# Substitutions in an antibody Fv modelled against a Sphingomonas DUF6438 protein

The target was a DUF6438 domain-containing protein from Sphingomonas.

Target sequence: MTKTLSLIALTAVLAGCTTMTDSAADGAAAATGETIRYSVSPCYGTCPVYAVTVLPNGQVTFDGQEHVAARGQQERQAGVAAYRRLAAALAPYRPMTGATAQTRCEQQVSDQQGYRIAWVGDDGRETVLTHDRGCISPTNRALNKVMDGVPAMLGLGGWIGR

Starting Fv, with heavy (HC) and light (LC) chains each numbered sequentially: VH: QVQLVQSGAEVKKPGASVKVSCKGSGYTFTNYRIHWVRQAPGQRLEWIGEISPKYGTTRYNQKFKGRVTLTVDISASTAYMELSSLRSEDTAVYYCARFVSFAWGLEIWGQGTLVTVSS VL: DVVMTQSPLSLPVTPGEPASISCRSSQSFSPVLSWWGINWYLQKPGQSPQLLIYGVSSRASGVPDRFSGSGSGTDFTLKISRVEAEDVGVYYCMQMVEDPPTFGQGTKVEIK

Structure prediction before any mutation:
Amino acid sequence: MTKTLSLIALTAVLAGCTTMTDSAADGAAAATGETIRYSVSPCYGTCPVYAVTVLPNGQVTFDGQEHVAARGQQERQAGVAAYRRLAAALAPYRPMTGATAQTRCEQQVSDQQGYRIAWVGDDGRETVLTHDRGCISPTNRALNKVMDGVPAMLGLGGWIGR
Amino acid sequence: QVQLVQSGAEVKKPGASVKVSCKGSGYTFTNYRIHWVRQAPGQRLEWIGEISPKYGTTRYNQKFKGRVTLTVDISASTAYMELSSLRSEDTAVYYCARFVSFAWGLEIWGQGTLVTVSS
Amino acid sequence: DVVMTQSPLSLPVTPGEPASISCRSSQSFSPVLSWWGINWYLQKPGQSPQLLIYGVSSRASGVPDRFSGSGSGTDFTLKISRVEAEDVGVYYCMQMVEDPPTFGQGTKVEIK
Repeated sequence: MTKTLSLIALTAVLAGCTTMTDSAADGAAAATGETIRYSVSPCYGTCPVYAVTVLPNGQVTFDGQEHVAARGQQERQAGVAAYRRLAAALAPYRPMTGATAQTRCEQQVSDQQGYRIAWVGDDGRETVLTHDRGCISPTNRALNKVMDGVPAMLGLGGWIGR
Repeated sequence: QVQLVQSGAEVKKPGASVKVSCKGSGYTFTNYRIHWVRQAPGQRLEWIGEISPKYGTTRYNQKFKGRVTLTVDISASTAYMELSSLRSEDTAVYYCARFVSFAWGLEIWGQGTLVTVSS
Repeated sequence: DVVMTQSPLSLPVTPGEPASISCRSSQSFSPVLSWWGINWYLQKPGQSPQLLIYGVSSRASGVPDRFSGSGSGTDFTLKISRVEAEDVGVYYCMQMVEDPPTFGQGTKVEIK
């Protein structure tokens, strides 16, 4: 008898009980969601310039442009759990589907990097938030903190170089 | 209401200098770089340079280096472009524009200042 | 300098019909750099330029959804799905990726 672990949640078709190794049908259902992309702008200094694409299945593509340890495209599997944490952390800031919006900014510091964050649906429709990291109001500080944590969440530190 | 309001039209002789002003209102002036762009009659827009009001740092299109000077007066929330050694081909509408990093682009433009250089 | 080449330079349109403007750069840009410097401006008659599209495809505030942008590498396109009378003016593409920033020649869109 060993381990009936597999008989519980994992073969439970209805629950989509989510093991990482389960059937293709369960994997397909667990991989639903929007692709999340973000990029960071240049700055008037040595800020890393790069973009990141995260698929619902946890596949990450990094594209390093300037002031990064790894130039060009890099890939890694960060796992579905990392995608879900990212999606949840960004969800409060997501605009209406199909809209392009910018964060409201009452207090701003000049010469900071911008972020472009896109949620891409299965049909290719983009929902876009643009954000200036220089915005220092409380809501914007919370978003800045989320974005500062994304590299660790996705394992990008070696590619960015900080 | 964010606005950039420029000084009025100028008529100059070749060899003179012109100083165009650009007053920002409705926002914190030091938080945004000011770019300068010109448009000669029937020609495309041409970038001249930019200035950070906070730091006074500038970047110039090499075409104009040595003839253009960008400055600011923070207390007046005003940017200035001075172009020296004017030539007839400097006849153009001169625009200031506010740069925004979320778009990496020129979001708000002044109304333009016609500078005419003729003998 | 990076040369931005627009086509056509003159575009007479009938109201209600689609319009498409091409912009080609003399050098290729990665998608990341395009998101941070490939923009479109509209200069209506007697007015200053106004930001229309930024980051290749993002509409500026207040820009109707009949305007769309697309492209990559060297080839960028602005489309108007149904031209209205208020859309007349000169459309410019711009790159702010490489120094100096440069504009296309402009495309004059006019009725009829």

All structures and all effects of sequence changes were computed predictions, not measurements.

## Round 1

HC p.Ser101Thr and p.Trp104Ala were combined with LC p.Trp35Leu and p.Trp36Ser. The modelled interface deteriorated sharply, and the starting design remained the parent sequence. HC Trp104 had rested on target Ser41 and Pro42, LC Trp35 on Arg37, Ser39 and Arg116, and LC Trp36 across Ser39–Pro42 and Gly114–Arg116. Removing so much aromatic surface probably undermined the site, although the variant could not be placed reliably.

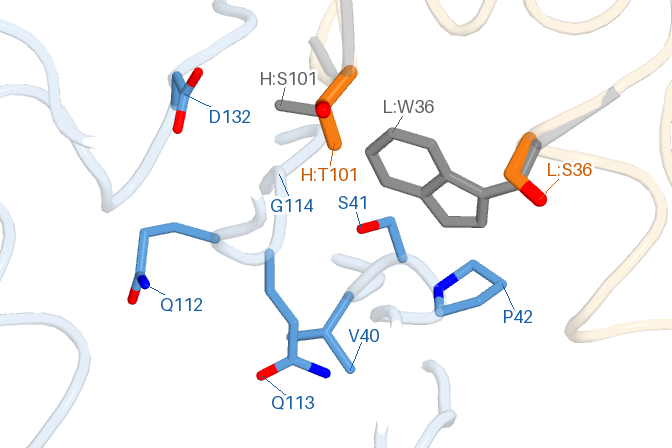
LC p.Trp36Ser and HC p.Ser101Thr are overlaid on the parent pose near target Val40–Pro42, Gln112–Gly114 and Asp132, with old side chains gray, new ones orange and target residues blue. Each close-up shows one of several predicted models, with close polar atoms joined by dashes; the text counts only contacts that most of the models share.

## Round 2

With HC p.Glu50Phe and p.Ser101Tyr plus LC p.Ser30Gln and p.Trp36Thr, the modelled interface deteriorated severely, and the set was discarded. In the parent sequence, HC Glu50 had hydrogen-bonded to target Tyr44, LC Ser30 to Gln65, and LC Trp36 to Ser39 and the Val40 backbone. No dependable pose emerged, and the cost could not be assigned to any one substitution.

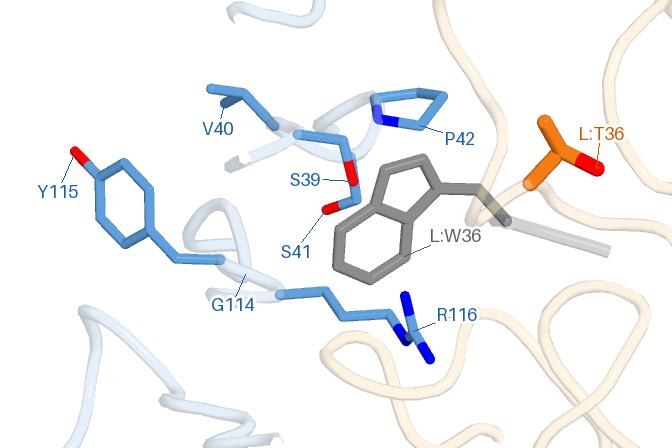
LC p.Trp36Thr is shown with target Ser39–Pro42 and Gly114–Arg116.

## Round 3

HC p.Thr30Met and p.Ser52Asn were tested with LC p.Ser57Arg and p.Arg59Gly. The modelled interface deteriorated, so the parent sequence stood. The original residues had only grazed the target: HC Thr30 at Ser110, HC Ser52 at Asp111, LC Ser57 at Arg116 and Glu126, and LC Arg59 at Gly98 and Thr100. A new arginine near target Arg116 might have been repelled, but the pose was too uncertain to establish a cause.

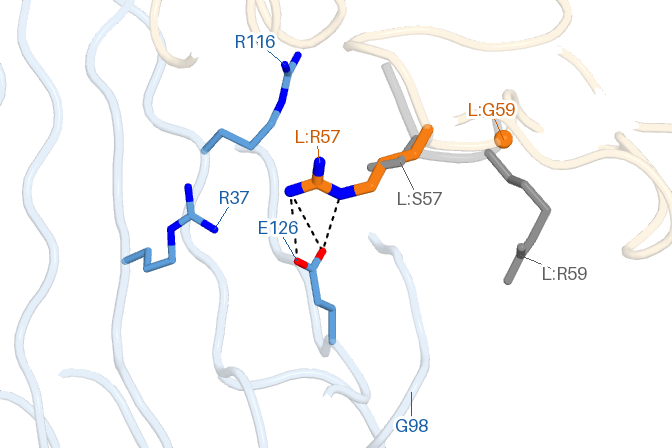
LC p.Ser57Arg and p.Arg59Gly appear with target Arg37, Gly98, Arg116 and Glu126.

## Round 4

The framework substitution LC p.Tyr54Ser made the modelled interface deteriorate and was not kept. Tyrosine had both packed against and hydrogen-bonded to target Thr130. Serine bonded to target Arg116 instead, as did the backbone of LC Trp35, but these polar contacts apparently did not make up for the loss of the phenol ring.

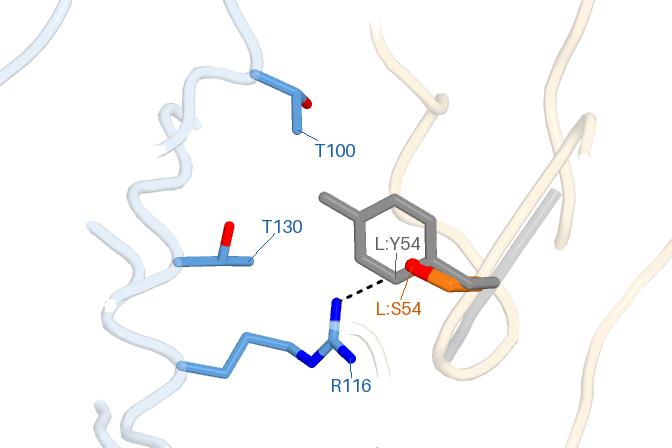
LC p.Tyr54Ser is shown with target Thr100, Arg116 and Thr130.

## Round 5

HC p.Thr30Glu and p.Arg33Ile, together with LC p.Val32Gln and p.Trp35Asp, caused a large deterioration of the modelled interface and were dropped. HC Arg33 had lain against target Tyr44 and formed a salt bridge with Asp111, which isoleucine cannot do. LC Val32 had nestled against target Tyr50, Ala51, Asp63 and Gln65, and LC Trp35 against Arg37, Ser39 and Arg116. Losses of both charge pairing and nonpolar surface were plausible causes, though no reliable pose was obtained.

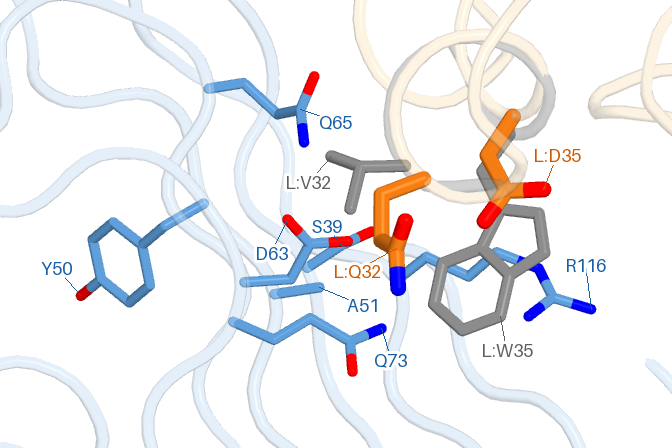
LC p.Val32Gln and p.Trp35Asp are overlaid on the parent pose near target Ser39, Tyr50, Ala51, Asp63, Gln65 and Arg116.

## Round 6

LC p.Trp36Ser was tested alone. The modelled interface deteriorated sharply, and tryptophan was retained. This CDR-L1 residue had spanned target segments Ser39–Pro42 and Gly114–Arg116 while hydrogen-bonding to Ser39 and the Val40 backbone. Serine, presumably too small to bridge them, left no credible pose. This substitution was thus sufficient for a loss like that of round 1, without showing that its companions there were harmless.

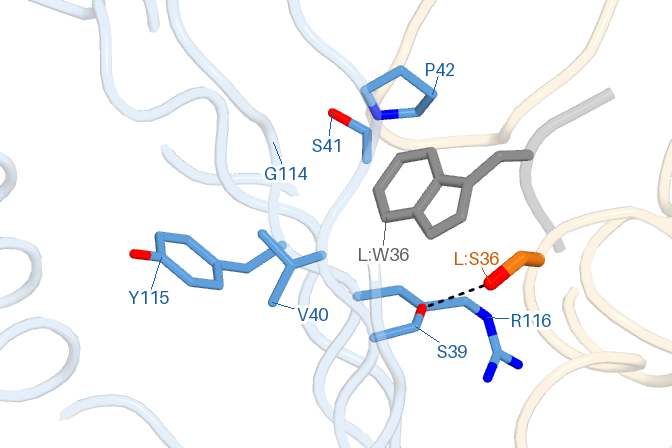
LC p.Trp36Ser appears beside target Ser39–Pro42 and Gly114–Arg116.

## Round 7

When HC p.Phe102Asn was paired with LC p.Tyr54Asn, the modelled interface deteriorated, and neither was kept. HC Phe102 had covered target Gln102, Thr130 and His131, whereas asparagine met His131 and Asp132. LC Asn54 exchanged target Thr130 for a hydrogen bond to Arg116, much as serine had in round 4, so the phenylalanine's own contribution remained unresolved. LC Trp36 also lost its bond to the target Val40 backbone.

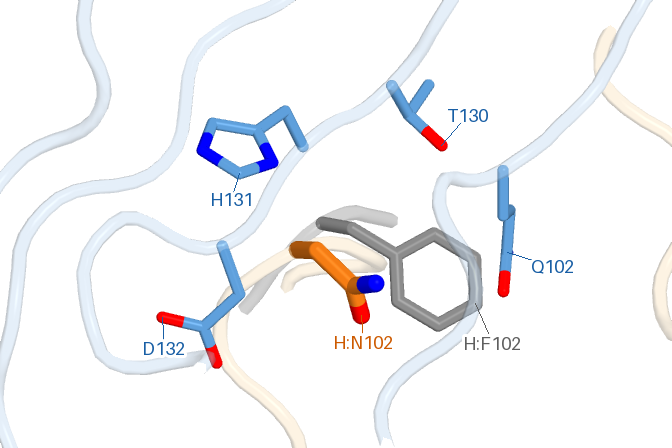
HC p.Phe102Asn is shown with target Gln102, Thr130, His131 and Asp132.

## Round 8

When HC p.Asn31Val was paired with HC p.Trp104Arg, the modelled interface improved, and the variant became the parent sequence. HC Val31 gave up a hydrogen bond to the target Gln108 backbone but lay along Gln108–Ser110. Whereas HC Trp104 had rested on target Ser41 and Pro42, arginine reached Cys105 and Asp132 and hydrogen-bonded to Gln108.

The pose shifted, bringing HC Phe99, Val100 and Phe102 against target Tyr44, Gln108 and Pro42, respectively, while HC Tyr32 and Glu50 lost hydrogen bonds. A flexible cation may have suited the polar surface around target Asp132, but neither substitution was tested alone.

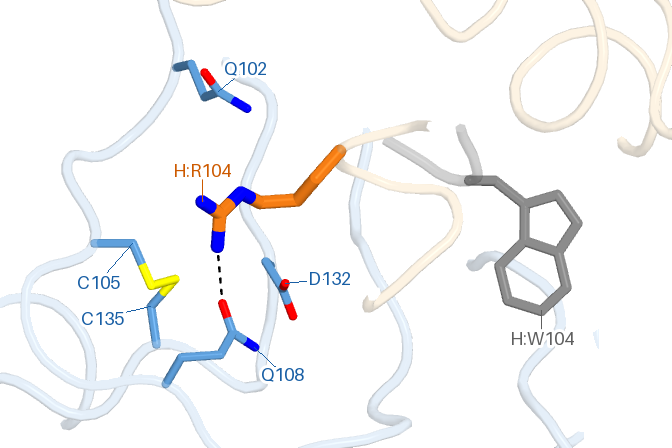
HC p.Trp104Arg is shown near target Gln102, Cys105, Gln108 and Asp132, with the earlier binder overlaid on the new pose.

## Round 9

HC p.Val100Ser with LC p.Leu33Ile made the modelled interface deteriorate greatly, leaving the parent sequence unchanged. HC Val100 had leaned on target Gln108, while LC Leu33 had only brushed Val49, Gln65 and Glu66. These modest contacts did not explain so large an effect, and the variant's placement was unreliable.

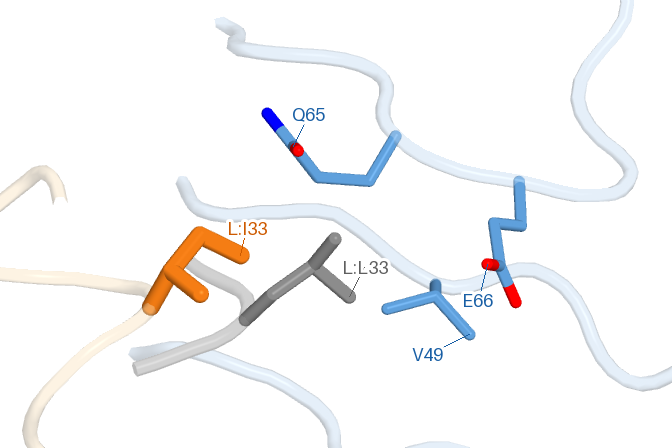
LC p.Leu33Ile appears with target Val49, Gln65 and Glu66.

## Round 10

LC p.Ser58Leu left the modelled interface essentially unchanged and was not adopted in this round. A hydrogen bond from this CDR-L2 position to target Thr130 gave way to packing against Thr100 and Arg116, while HC Glu50 stopped packing against target Tyr44. Gains and losses appeared to cancel.

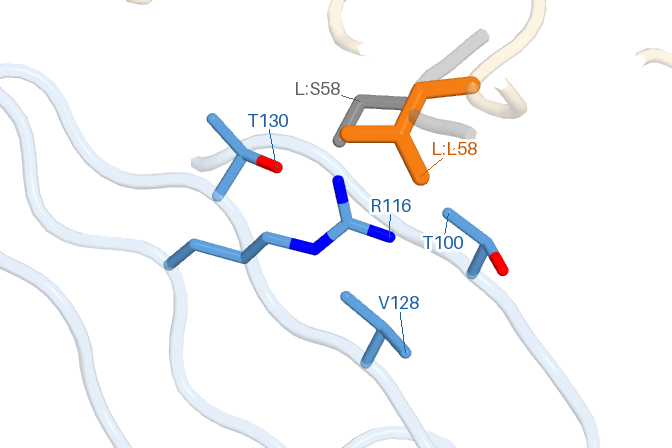
LC p.Ser58Leu is shown with target Thr100, Arg116, Val128 and Thr130.

## Round 11

LC p.Ser58Leu recurred alongside LC p.Asp99Glu and HC p.Tyr55Ser and p.Gly105Ile. The modelled interface improved, and all four entered the parent sequence. LC Leu58 traded the bond to target Thr130 for contact with Arg116 and Val128. HC Tyr55 had only skimmed target Asp111, and none of the other three new residues touched the target consistently.

Hydrogen bonds returned between HC Tyr32 and target Gln108 and between HC Glu50 and target Tyr44, although HC Ser101 lost one to target Asp132. Because leucine alone had been neutral, one or more of its companions probably helped indirectly, perhaps through loop shape.

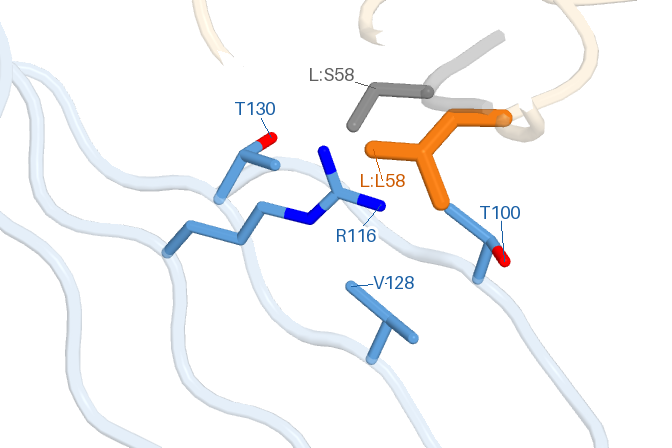
LC p.Ser58Leu appears beside target Thr100, Arg116, Val128 and Thr130.

## Round 12

The single substitution LC p.Pro31Lys improved the modelled interface and was carried forward. Neither residue made lasting contact with the target, but LC Trp36 regained its hydrogen bond to the target Val40 backbone. Releasing proline's backbone constraint may have allowed CDR-L1 to seat that tryptophan better.

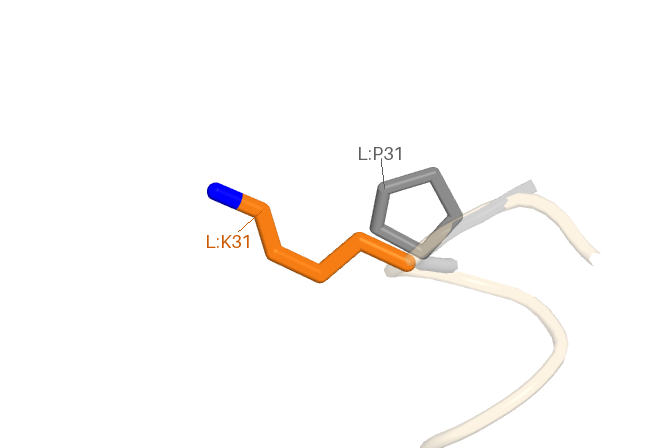
LC p.Pro31Lys is shown with no target residue close enough to be drawn.

## Round 13

HC p.Tyr32Pro, p.Glu50Ile and p.Phe99Thr were combined with LC p.Ser30Ile. A large deterioration of the modelled interface followed, and the set was discarded. HC Pro32 and Thr99 lost touch with target Gln108 and Tyr44, respectively. HC Ile50 still met target Tyr44, and LC Ile30 met Gln65, but neither kept the original hydrogen bond. LC Lys31 also approached the like-charged target Arg37. Nonpolar contact seemed a poor replacement for these bonds, although individual effects were not separated.

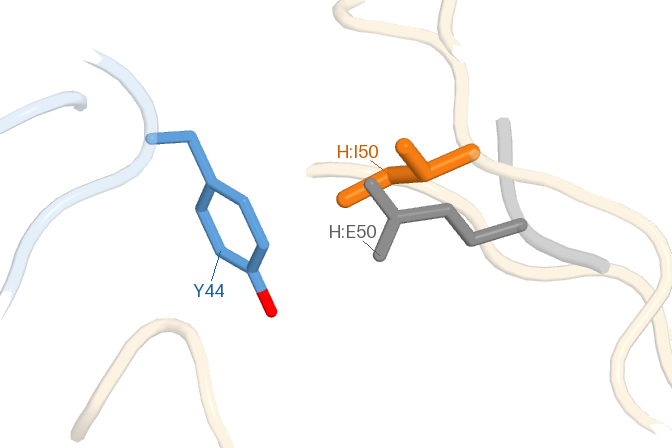
HC p.Glu50Ile is shown with target Tyr44.

## Round 14

After HC p.Arg33Ser and p.Ser101Tyr, the modelled interface held about level, and the parent sequence was retained. HC Ser33 lost arginine's packing against target Tyr44 and its salt bridge to Asp111. HC Ser101 had bonded to the target Asp111 backbone, whereas tyrosine lay against Cys43, Tyr44, Asp111 and Gln112 and bonded to the Tyr44 backbone. The ring may have compensated by covering the patch that arginine had vacated.

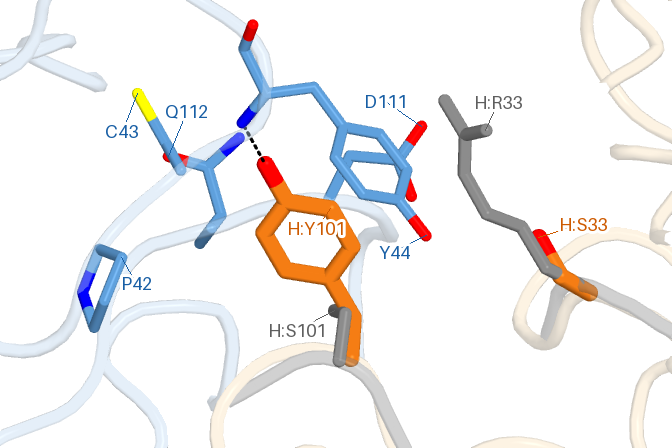
HC p.Ser101Tyr and p.Arg33Ser appear with target Pro42–Tyr44, Asp111 and Gln112.

## Round 15

HC p.Arg33Met was introduced with LC p.Tyr54Ser, and the modelled interface deteriorated severely; both were dropped. Uncharged methionine made only glancing contact with target Tyr44 and Asp111, with no tyrosine at HC position 101 to fill in. LC Tyr54 had by now been only marginally in touch with target Thr130, and serine made no stable contact. The lost salt bridge was a likely contributor, but round 4 suggested that the LC substitution also carried a cost.

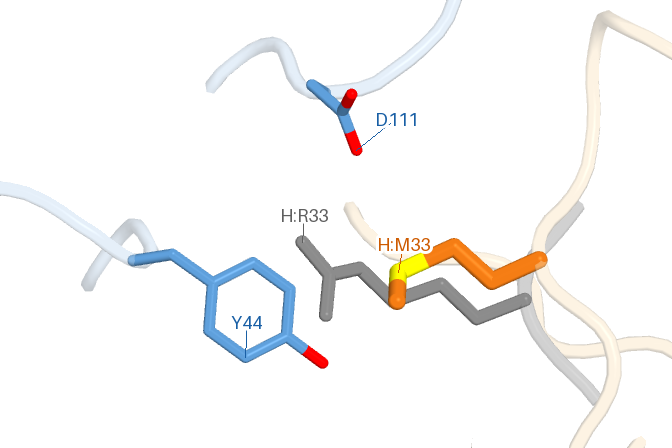
HC p.Arg33Met is shown with target Tyr44 and Asp111.

## Round 16

With HC p.Arg33Phe and p.Arg59Lys, the modelled interface deteriorated sharply, and the parent sequence stood. HC Phe33 preserved packing against target Tyr44 but could not pair with Asp111, and HC Lys59 lost a faint contact with Tyr44. HC Glu50 and Phe99 no longer packed against that tyrosine, and HC Ser101 lost its bond to the target Asp111 backbone. Bulk alone apparently could not replace HC Arg33, although the lysine may have contributed.

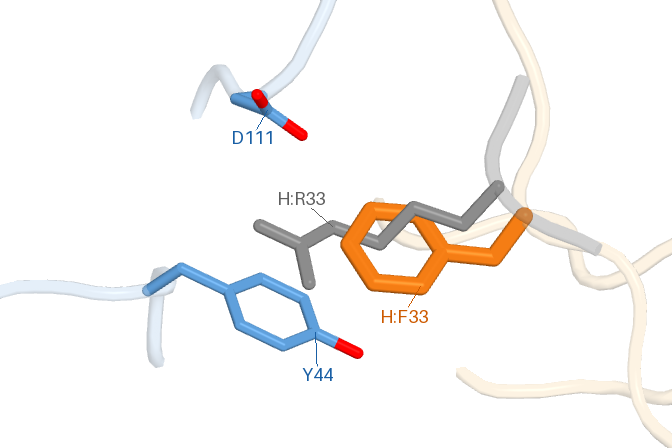
HC p.Arg33Phe appears beside target Tyr44 and Asp111.

## Final design and predicted preferences

The best design came from round 12, with a modelled interface greatly improved over the start. It carried HC p.Asn31Val, p.Tyr55Ser, p.Trp104Arg and p.Gly105Ile, and LC p.Pro31Lys, p.Ser58Leu and p.Asp99Glu.

Final sequence: VH: QVQLVQSGAEVKKPGASVKVSCKGSGYTFTVYRIHWVRQAPGQRLEWIGEISPKSGTTRYNQKFKGRVTLTVDISASTAYMELSSLRSEDTAVYYCARFVSFARILEIWGQGTLVTVSS VL: DVVMTQSPLSLPVTPGEPASISCRSSQSFSKVLSWWGINWYLQKPGQSPQLLIYGVSLRASGVPDRFSGSGSGTDFTLKISRVEAEDVGVYYCMQMVEEPPTFGQGTKVEIK

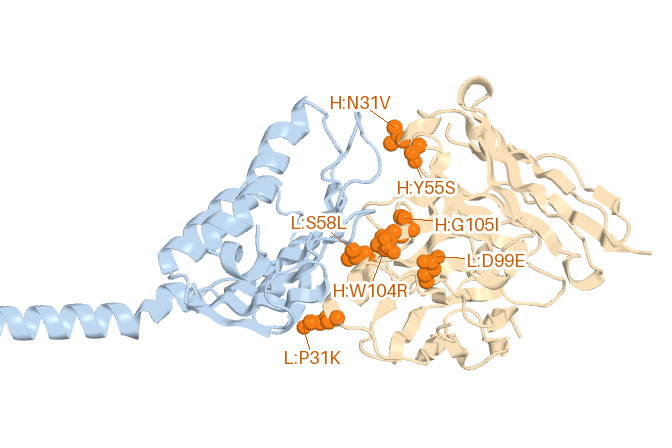
The final complex is shown with the target pale blue, the binder pale orange and side chains that differ from the start as orange spheres.

The predictions most clearly favored tryptophan at LC 36, spanning target Ser39–Pro42 and Gly114–Arg116. Single substitutions also supported tyrosine over serine at LC 54 and lysine over proline at LC 31. At target Tyr44 and Asp111, the models favored arginine at HC 33, accompanied by hydrogen-bonding HC Glu50 and aromatic HC Phe99; serine at HC 33 with tyrosine at HC 101 was a comparable alternative.

Evidence from combined substitutions was weaker, but pointed to nonpolar bulk at LC Val32, LC Trp35 and HC Phe102, hydrogen-bonding groups at HC Tyr32 and LC Ser30 for target Gln108 and Gln65, and the HC Val31 and Arg104 pair. The changes to avoid, by these predictions, were shrinking the contacting LC aromatics to small polar residues, replacing hydrogen-bonding side chains wholesale with nonpolar ones, and removing HC Arg33 without otherwise covering its patch of the target.